# Nanobody substitutions against the Tn916 excisionase

The target was the excisionase from transposon Tn916.

Target sequence: MTYPKKVMSLKELAEYTGLPKKYFIEAYRSQDNNFAWKMNPGASNSKIMFDTEEFDAWRLRKLKAEVSAMRRRGCGVA

Starting nanobody, numbered sequentially: QVQLVESGGGSVQPGESLRLSCQASGRSISGFNMAWYRQAPGKQRELVARITTSGGTYYGDSAWGRFTISRDNTRNTVYLQMTSLNVEDTAVYYCNGIDVSGSPGHSYQQYWGRGTQVTVSS

Backbone model:
Amino acid sequence: MTYPKKVMSLKELAEYTGLPKKYFIEAYRSQDNNFAWKMNPGASNSKIMFDTEEFDAWRLRKLKAEVSAMRRRGCGVA
Amino acid sequence: QVQLVESGGGSVQPGESLRLSCQASGRSISGFNMAWYRQAPGKQRELVARITTSGGTYYGDSAWGRFTISRDNTRNTVYLQMTSLNVEDTAVYYCNGIDVSGSPGHSYQQYWGRGTQVTVSS
């Protein structure tokens, strides 16, 4: 996916993609989050920033994991 | 199991430079995204600079144009070169590391150093 900036806030991403803020909050909270960080750790109102390249890589890894799980169930698709 | 120890802090006058170092031990930082944060008295801890495993950098507004983050994976060290220091840069500076290597057991764990004091005063 092509993003207008290399680093975008959660708010900017929600506006740009049209996806709900909840989607990005859940991505931030994932155990394998290597793409998002708080600007002010410990603050309740901290902005959450995303590295868009790392975020897309993370999304692709999740998709590949889903496809691999389908193949292990014997769906017949390589 | 990973320890981060900051050094290079001290007292300087406005306009001077300092170089902070963050020495990691326990594991190689080659698989870590590293960052410097700072906290001034009465203020929230804020991002100063971030560097990824691939060398990509991001700077907070307070550091723009004056500070440079770098890493030396062979020395297991992250640096913050600070120039044109002013009084508002007075803070405790913290090294931060996030394990993104995918190591078994505790992937994506976050580590903090105890901080090093930087004081800028005339």

All structures and outcomes here came from computational predictions, not measurements.

1. The first variant was Y58->W/V100->S/Y108->N. In the starting binder, Y58 of CDR2 lay against target V7, W37 and M39, while in CDR3, V100 touched target N34 and Y108 covered Q31 through N34. This binder was predicted to bind more weakly than the start. It had no reliable pose, and no single substitution could be blamed.

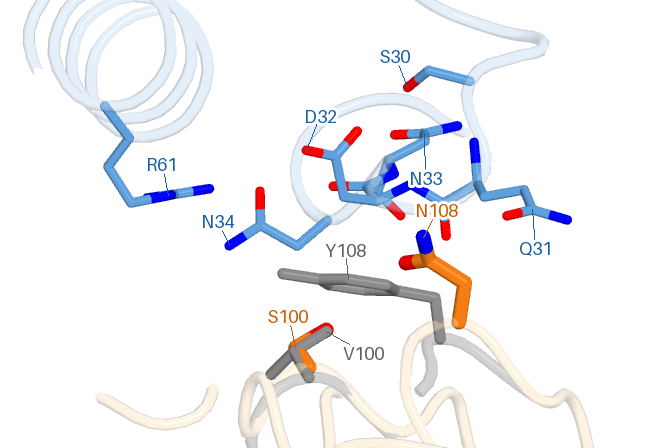
Y108->N and V100->S on the earlier pose near target S30 through N34, with old side chains gray, new ones orange and target residues blue. The close-ups each come from a single predicted structure, whose polar contacts are dashed; the text counts only contacts that most of the models share.

2. N33->L/Y58->Q/Y108->L replaced the same two tyrosines plus binder N33, a CDR1 residue hydrogen-bonded to the backbone of target N34. As a variant of the start, it was a far weaker binder in the model. Its placement was uncertain; losing either aromatic packing or the hydrogen bond could have contributed.

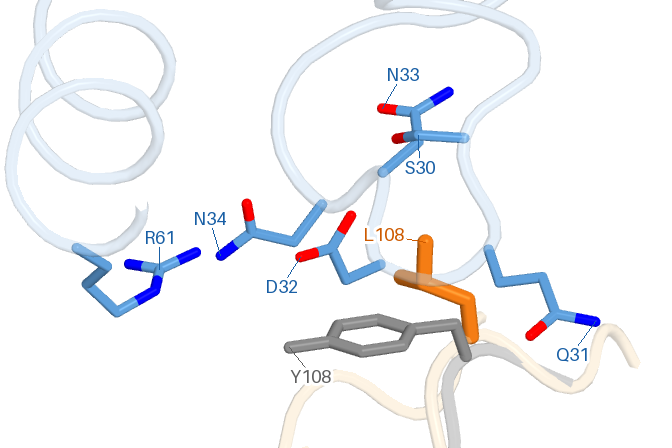
Y108->L on the earlier pose, beside target S30 through N34.

3. R50->M changed a CDR2 arginine that rested on target W37. Per the model, it probably lowered affinity sharply. No dependable pose emerged, but since methionine keeps a long, flexible chain, the arginine's charged, hydrogen-bonding tip likely mattered.

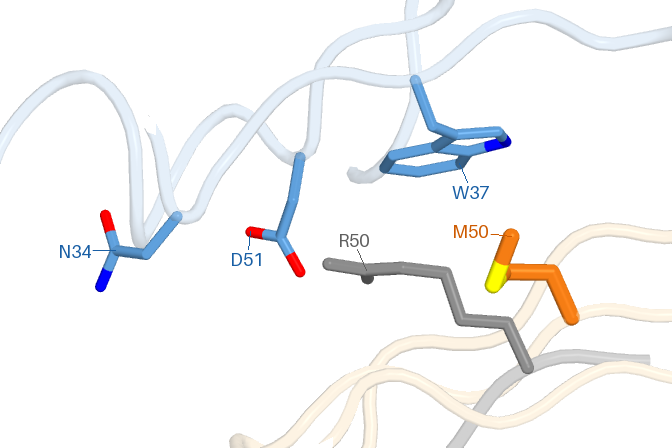
R50->M with target N34, W37 and D51.

4. S107->D/Q109->E/Q110->E put three acids into CDR3, where S107 grazed target Q31 and neither glutamine had a lasting contact. Predicted binding was much weaker than for the start. The binder could not be placed reliably, though repulsion from acidic target residues such as D32 is one possible cause.

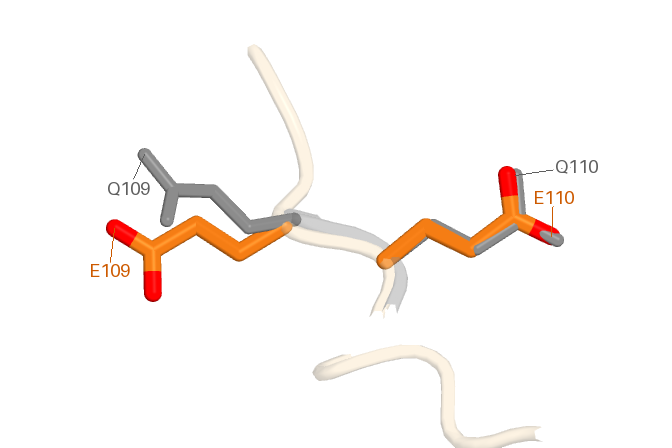
Q109->E and Q110->E on the earlier pose, with no target residue close enough to draw.

5. Y108->V shrank the CDR3 side chain covering target Q31 through N34. The result was a stronger predicted binder and became the current lead. V108 packed against target D32 and made a main-chain hydrogen bond with Q31. Nearby, binder P104 reached target R61, the G105 backbone bonded to D32, and S107 bonded to Q31. A compact side chain may have let the two loops settle closer together.

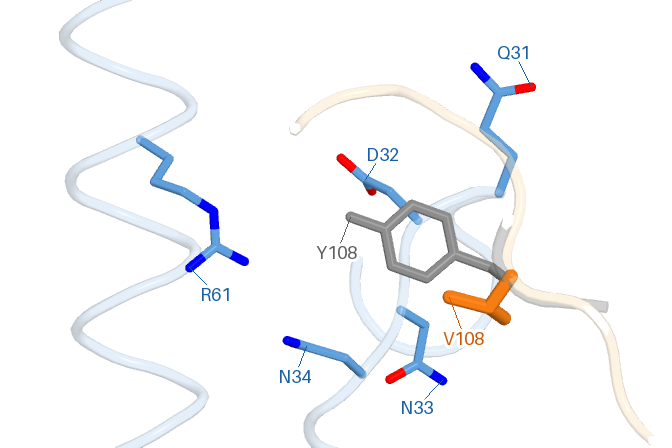
Y108->V with target Q31 through N34 and R61.

6. T52->S removed a methyl group from a CDR2 residue that only brushed target D51. The model indicated a probable boost in affinity, so the substitution joined V108 in the current lead. S52 made only a glancing contact with target E54, which did not explain the gain.

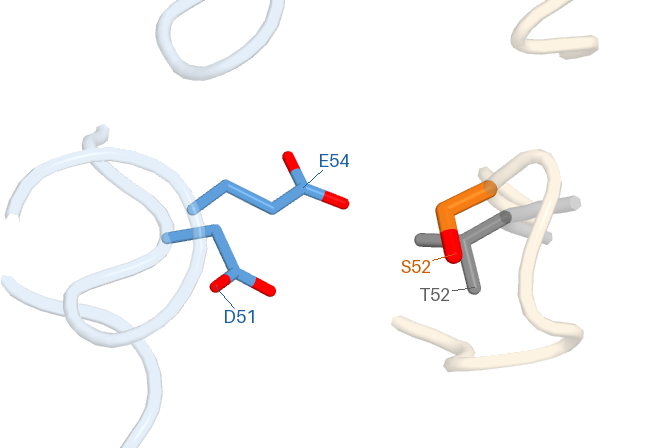
T52->S with target D51 and E54.

7. H106->S/V108->P/Q110->E altered CDR3 again. H106 had skimmed target Q31 and D32, V108 had bonded to Q31 and leaned on D32, and Q110 had no stable partner. This binder was predicted to bind more strongly than the current lead and replaced it.

P108 lay against target S30 and Q31, S106 grazed Q31, and E110 remained unengaged. Proline lacks an amide hydrogen and stiffens a loop, so a better-held shape may have outweighed the backbone bonds lost at binder positions 105 and 108. Binder N33 also switched its hydrogen bond to the backbone of target N33 and packed against N34. None of the substitutions could be credited individually.

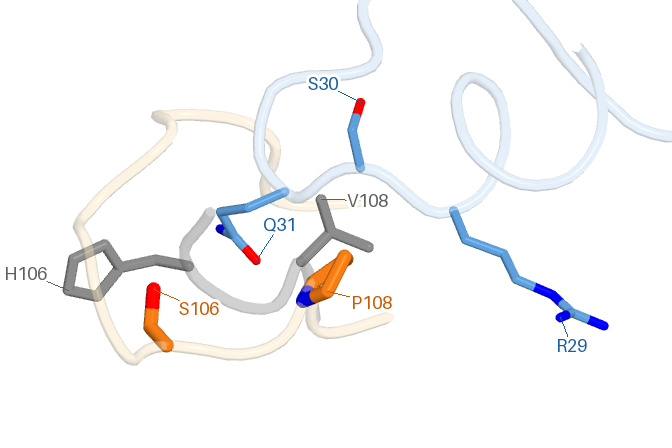
V108->P and H106->S near target R29, S30 and Q31, with the old binder laid onto the new pose.

8. S54->Y enlarged a CDR2 serine that hydrogen-bonded to target E54. Relative to the current lead, it was computed to be a far weaker binder. The tyrosine merely leaned on E54, and binder R50 lost both its salt bridge to E54 and its bond to the target N34 backbone. The ring probably crowded a polar network that a small hydroxyl side chain had suited.

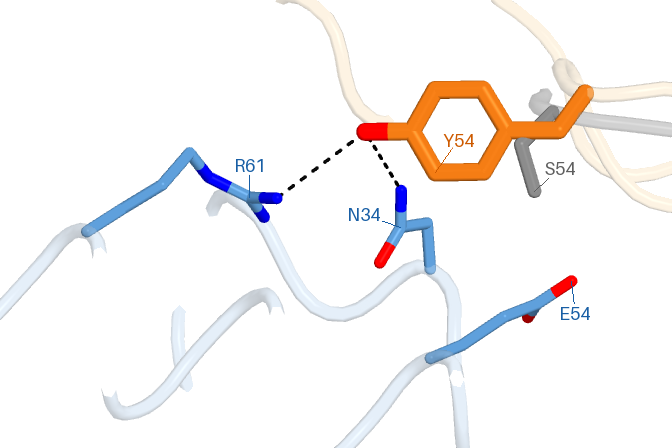
S54->Y with target N34, E54 and R61.

9. G56->Y/Y58->L/G102->H replaced CDR2 G56, whose backbone bonded to target E54, along with Y58 on the V7/W37/M39 patch and CDR3 G102, which brushed Q31. According to the model, affinity probably fell steeply. There was no trustworthy pose; bulk at either glycine or loss of the ring at 58 could have been responsible.

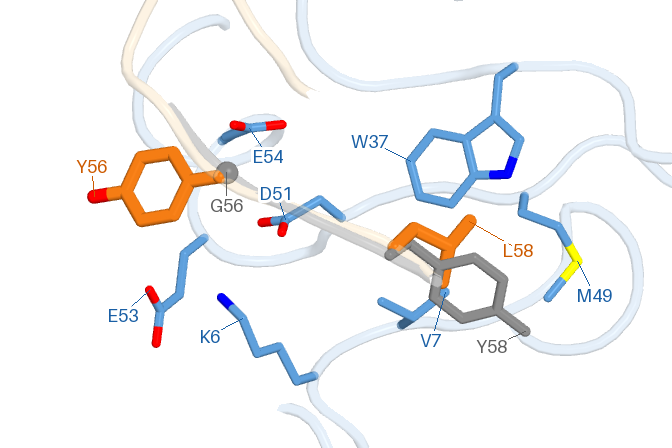
Y58->L and G56->Y on the earlier pose, near target V7, W37, D51 and E54.

10. G56->L/G102->S/S107->I changed the glycine bonded to target E54 and two CDR3 residues in light contact with Q31. This binder was expected to bind far more weakly than the current lead. Its pose was unresolved. Glycine permits tight turns that other residues resist, so loop strain was plausible, but neither glycine was tested alone.

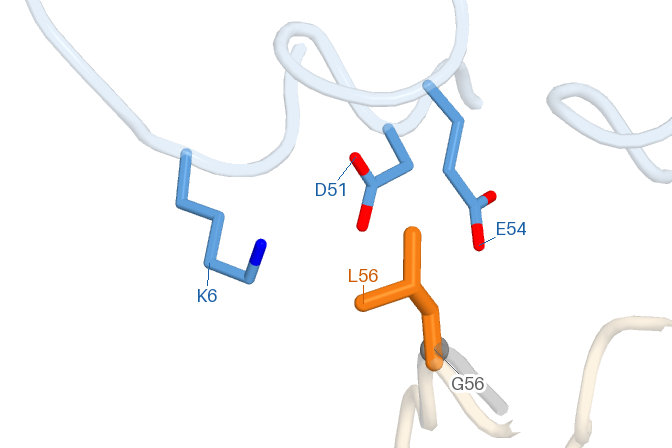
G56->L on the earlier pose, near target K6, D51 and E54.

11. N33->S shortened the binder residue that bonded to the backbone of target N33 and rested against N34. That alone made a much weaker predicted binder, with no settled pose. Although still polar, serine may have been too short to reach the backbone as the asparagine amide had.

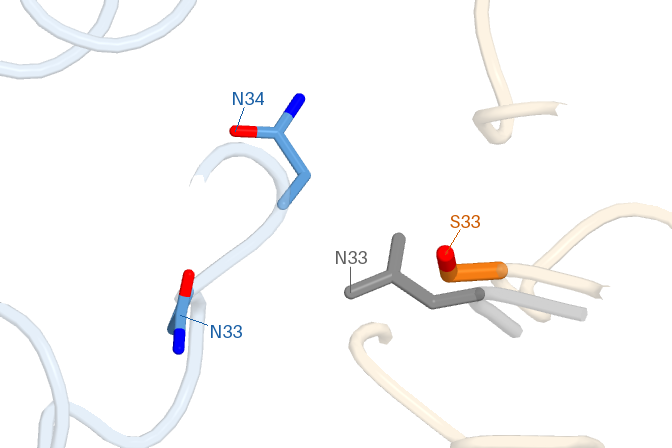
Binder N33->S with target N33 and N34.

12. N33->L/S54->H/G102->T removed that same amide, the serine bonded to target E54 and the glycine beside Q31. In the model, it probably cut affinity heavily. No pose was reliable, but the result matched the single substitutions at 33 and 54: leucine's side chain cannot hydrogen-bond, and histidine adds a ring.

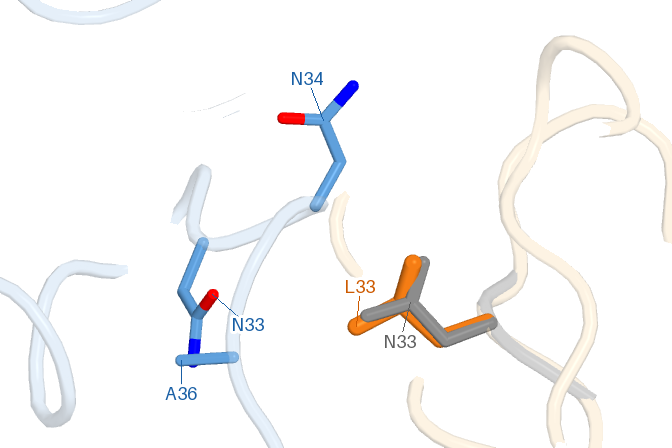
Binder N33->L on the earlier pose, near target N33, N34 and A36.

13. Y58->T took away the binder ring spanning target V7, W37 and M39. Modelled binding was far weaker than for the current lead. T58 reached only W37, while framework L47 lost its packing against target M39 and G56 lost its bond to E54. The tyrosine apparently both covered this hydrophobic patch and supported neighbouring contacts.

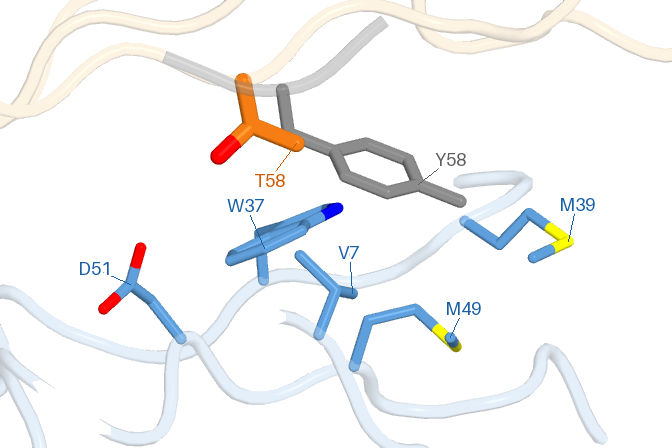
Y58->T with target V7, W37, M39, M49 and D51.

14. R50->V/D99->N/V100->Q spanned CDR2 and CDR3. R50 had engaged target N34, W37 and E54, D99 had grazed Q31, and V100 had lain against target D32 and N33. The variant was a far weaker predicted binder. It adopted a different pose, with V50 on target W37 and M39, and Q100 touching W37 and bonding to the A36 backbone. Losing the arginine may have been enough, judging by variant 3.

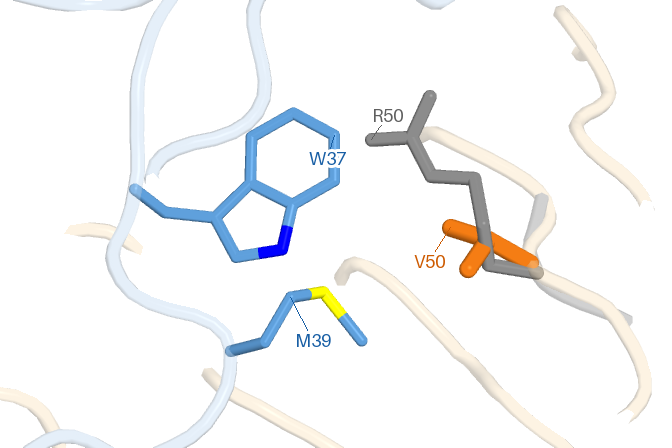
R50->V near target W37 and M39, with the old binder laid onto the new pose.

15. P108->D placed a charge where the CDR3 proline had met target S30 and Q31. Per the model, it probably reduced affinity greatly. D108 formed a salt bridge with target R29, but the pose shifted. Despite other new contacts, binder N33 lost its hold on target N33 and N34, and framework R45 lost its backbone bond to N40. The new ion pair may have pulled the binder out of register.

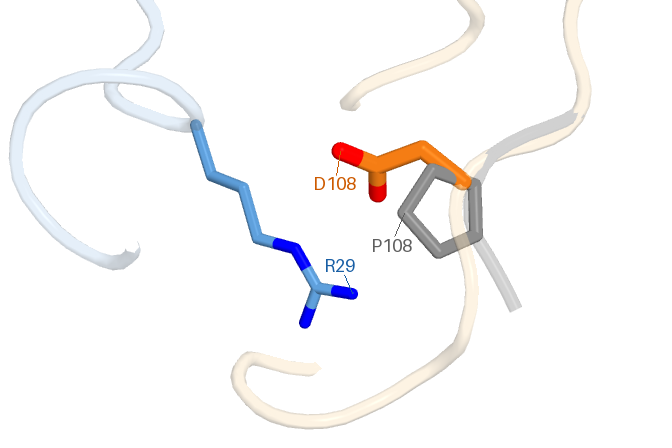
P108->D near target R29, with the old binder laid onto the new pose.

16. R50->W exchanged the arginine contacting target N34, W37 and E54 for a large aromatic. This binder was predicted to bind more weakly than the current lead. W50 packed against target N34, F35 and W37 but made neither of the arginine's polar contacts, and binder S52 and T53 lost their bonds to E54 and N34, respectively. Extra packing seemed to compensate only partly.

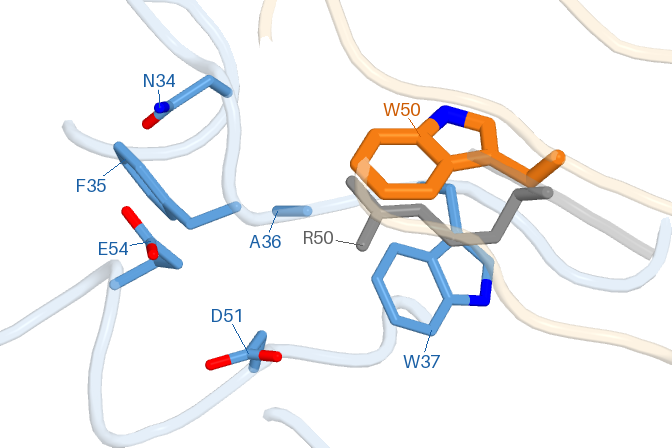
R50->W with target N34, F35, W37 and E54.

The best design was variant 7, carrying T52->S/H106->S/Y108->P/Q110->E relative to the start. It was predicted to bind far better than the starting nanobody, with a confidently modelled interface.

Final sequence: QVQLVESGGGSVQPGESLRLSCQASGRSISGFNMAWYRQAPGKQRELVARISTSGGTYYGDSAWGRFTISRDNTRNTVYLQMTSLNVEDTAVYYCNGIDVSGSPGSSPQEYWGRGTQVTVSS

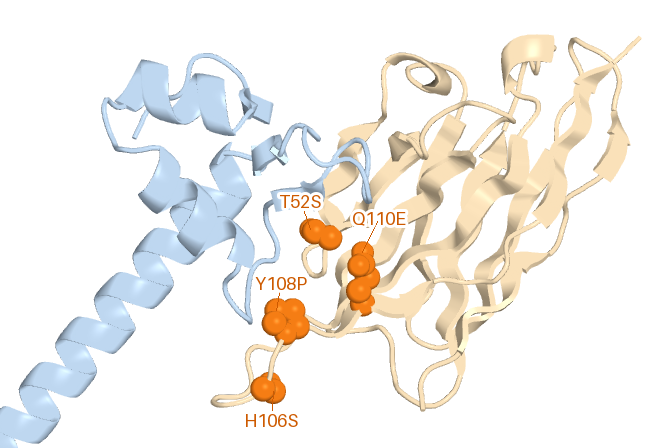
The final complex, with the target pale blue, the binder pale orange and the changed side chains as orange spheres.

For this target, the predictions favored a polar CDR2 around target E54: binder R50 for the salt bridge, with small S52, S54 and G56 supplying hydrogen bonds. They also favored tyrosine at 58 over target V7, W37 and M39, asparagine at 33 to reach the target backbone, and a compact nonpolar residue, valine or proline, at 108 beside target Q31. Framework Y37, R45, L47 and W112 held target K38 through P41 but were never varied.

The predictions argued against uncharged replacements for binder R50, bulk at 54, shorter side chains at 33 or 58, and aspartate at 108. Enlarging G56 or clustering acids in CDR3 also looked unfavorable, although that evidence came only from combined substitutions.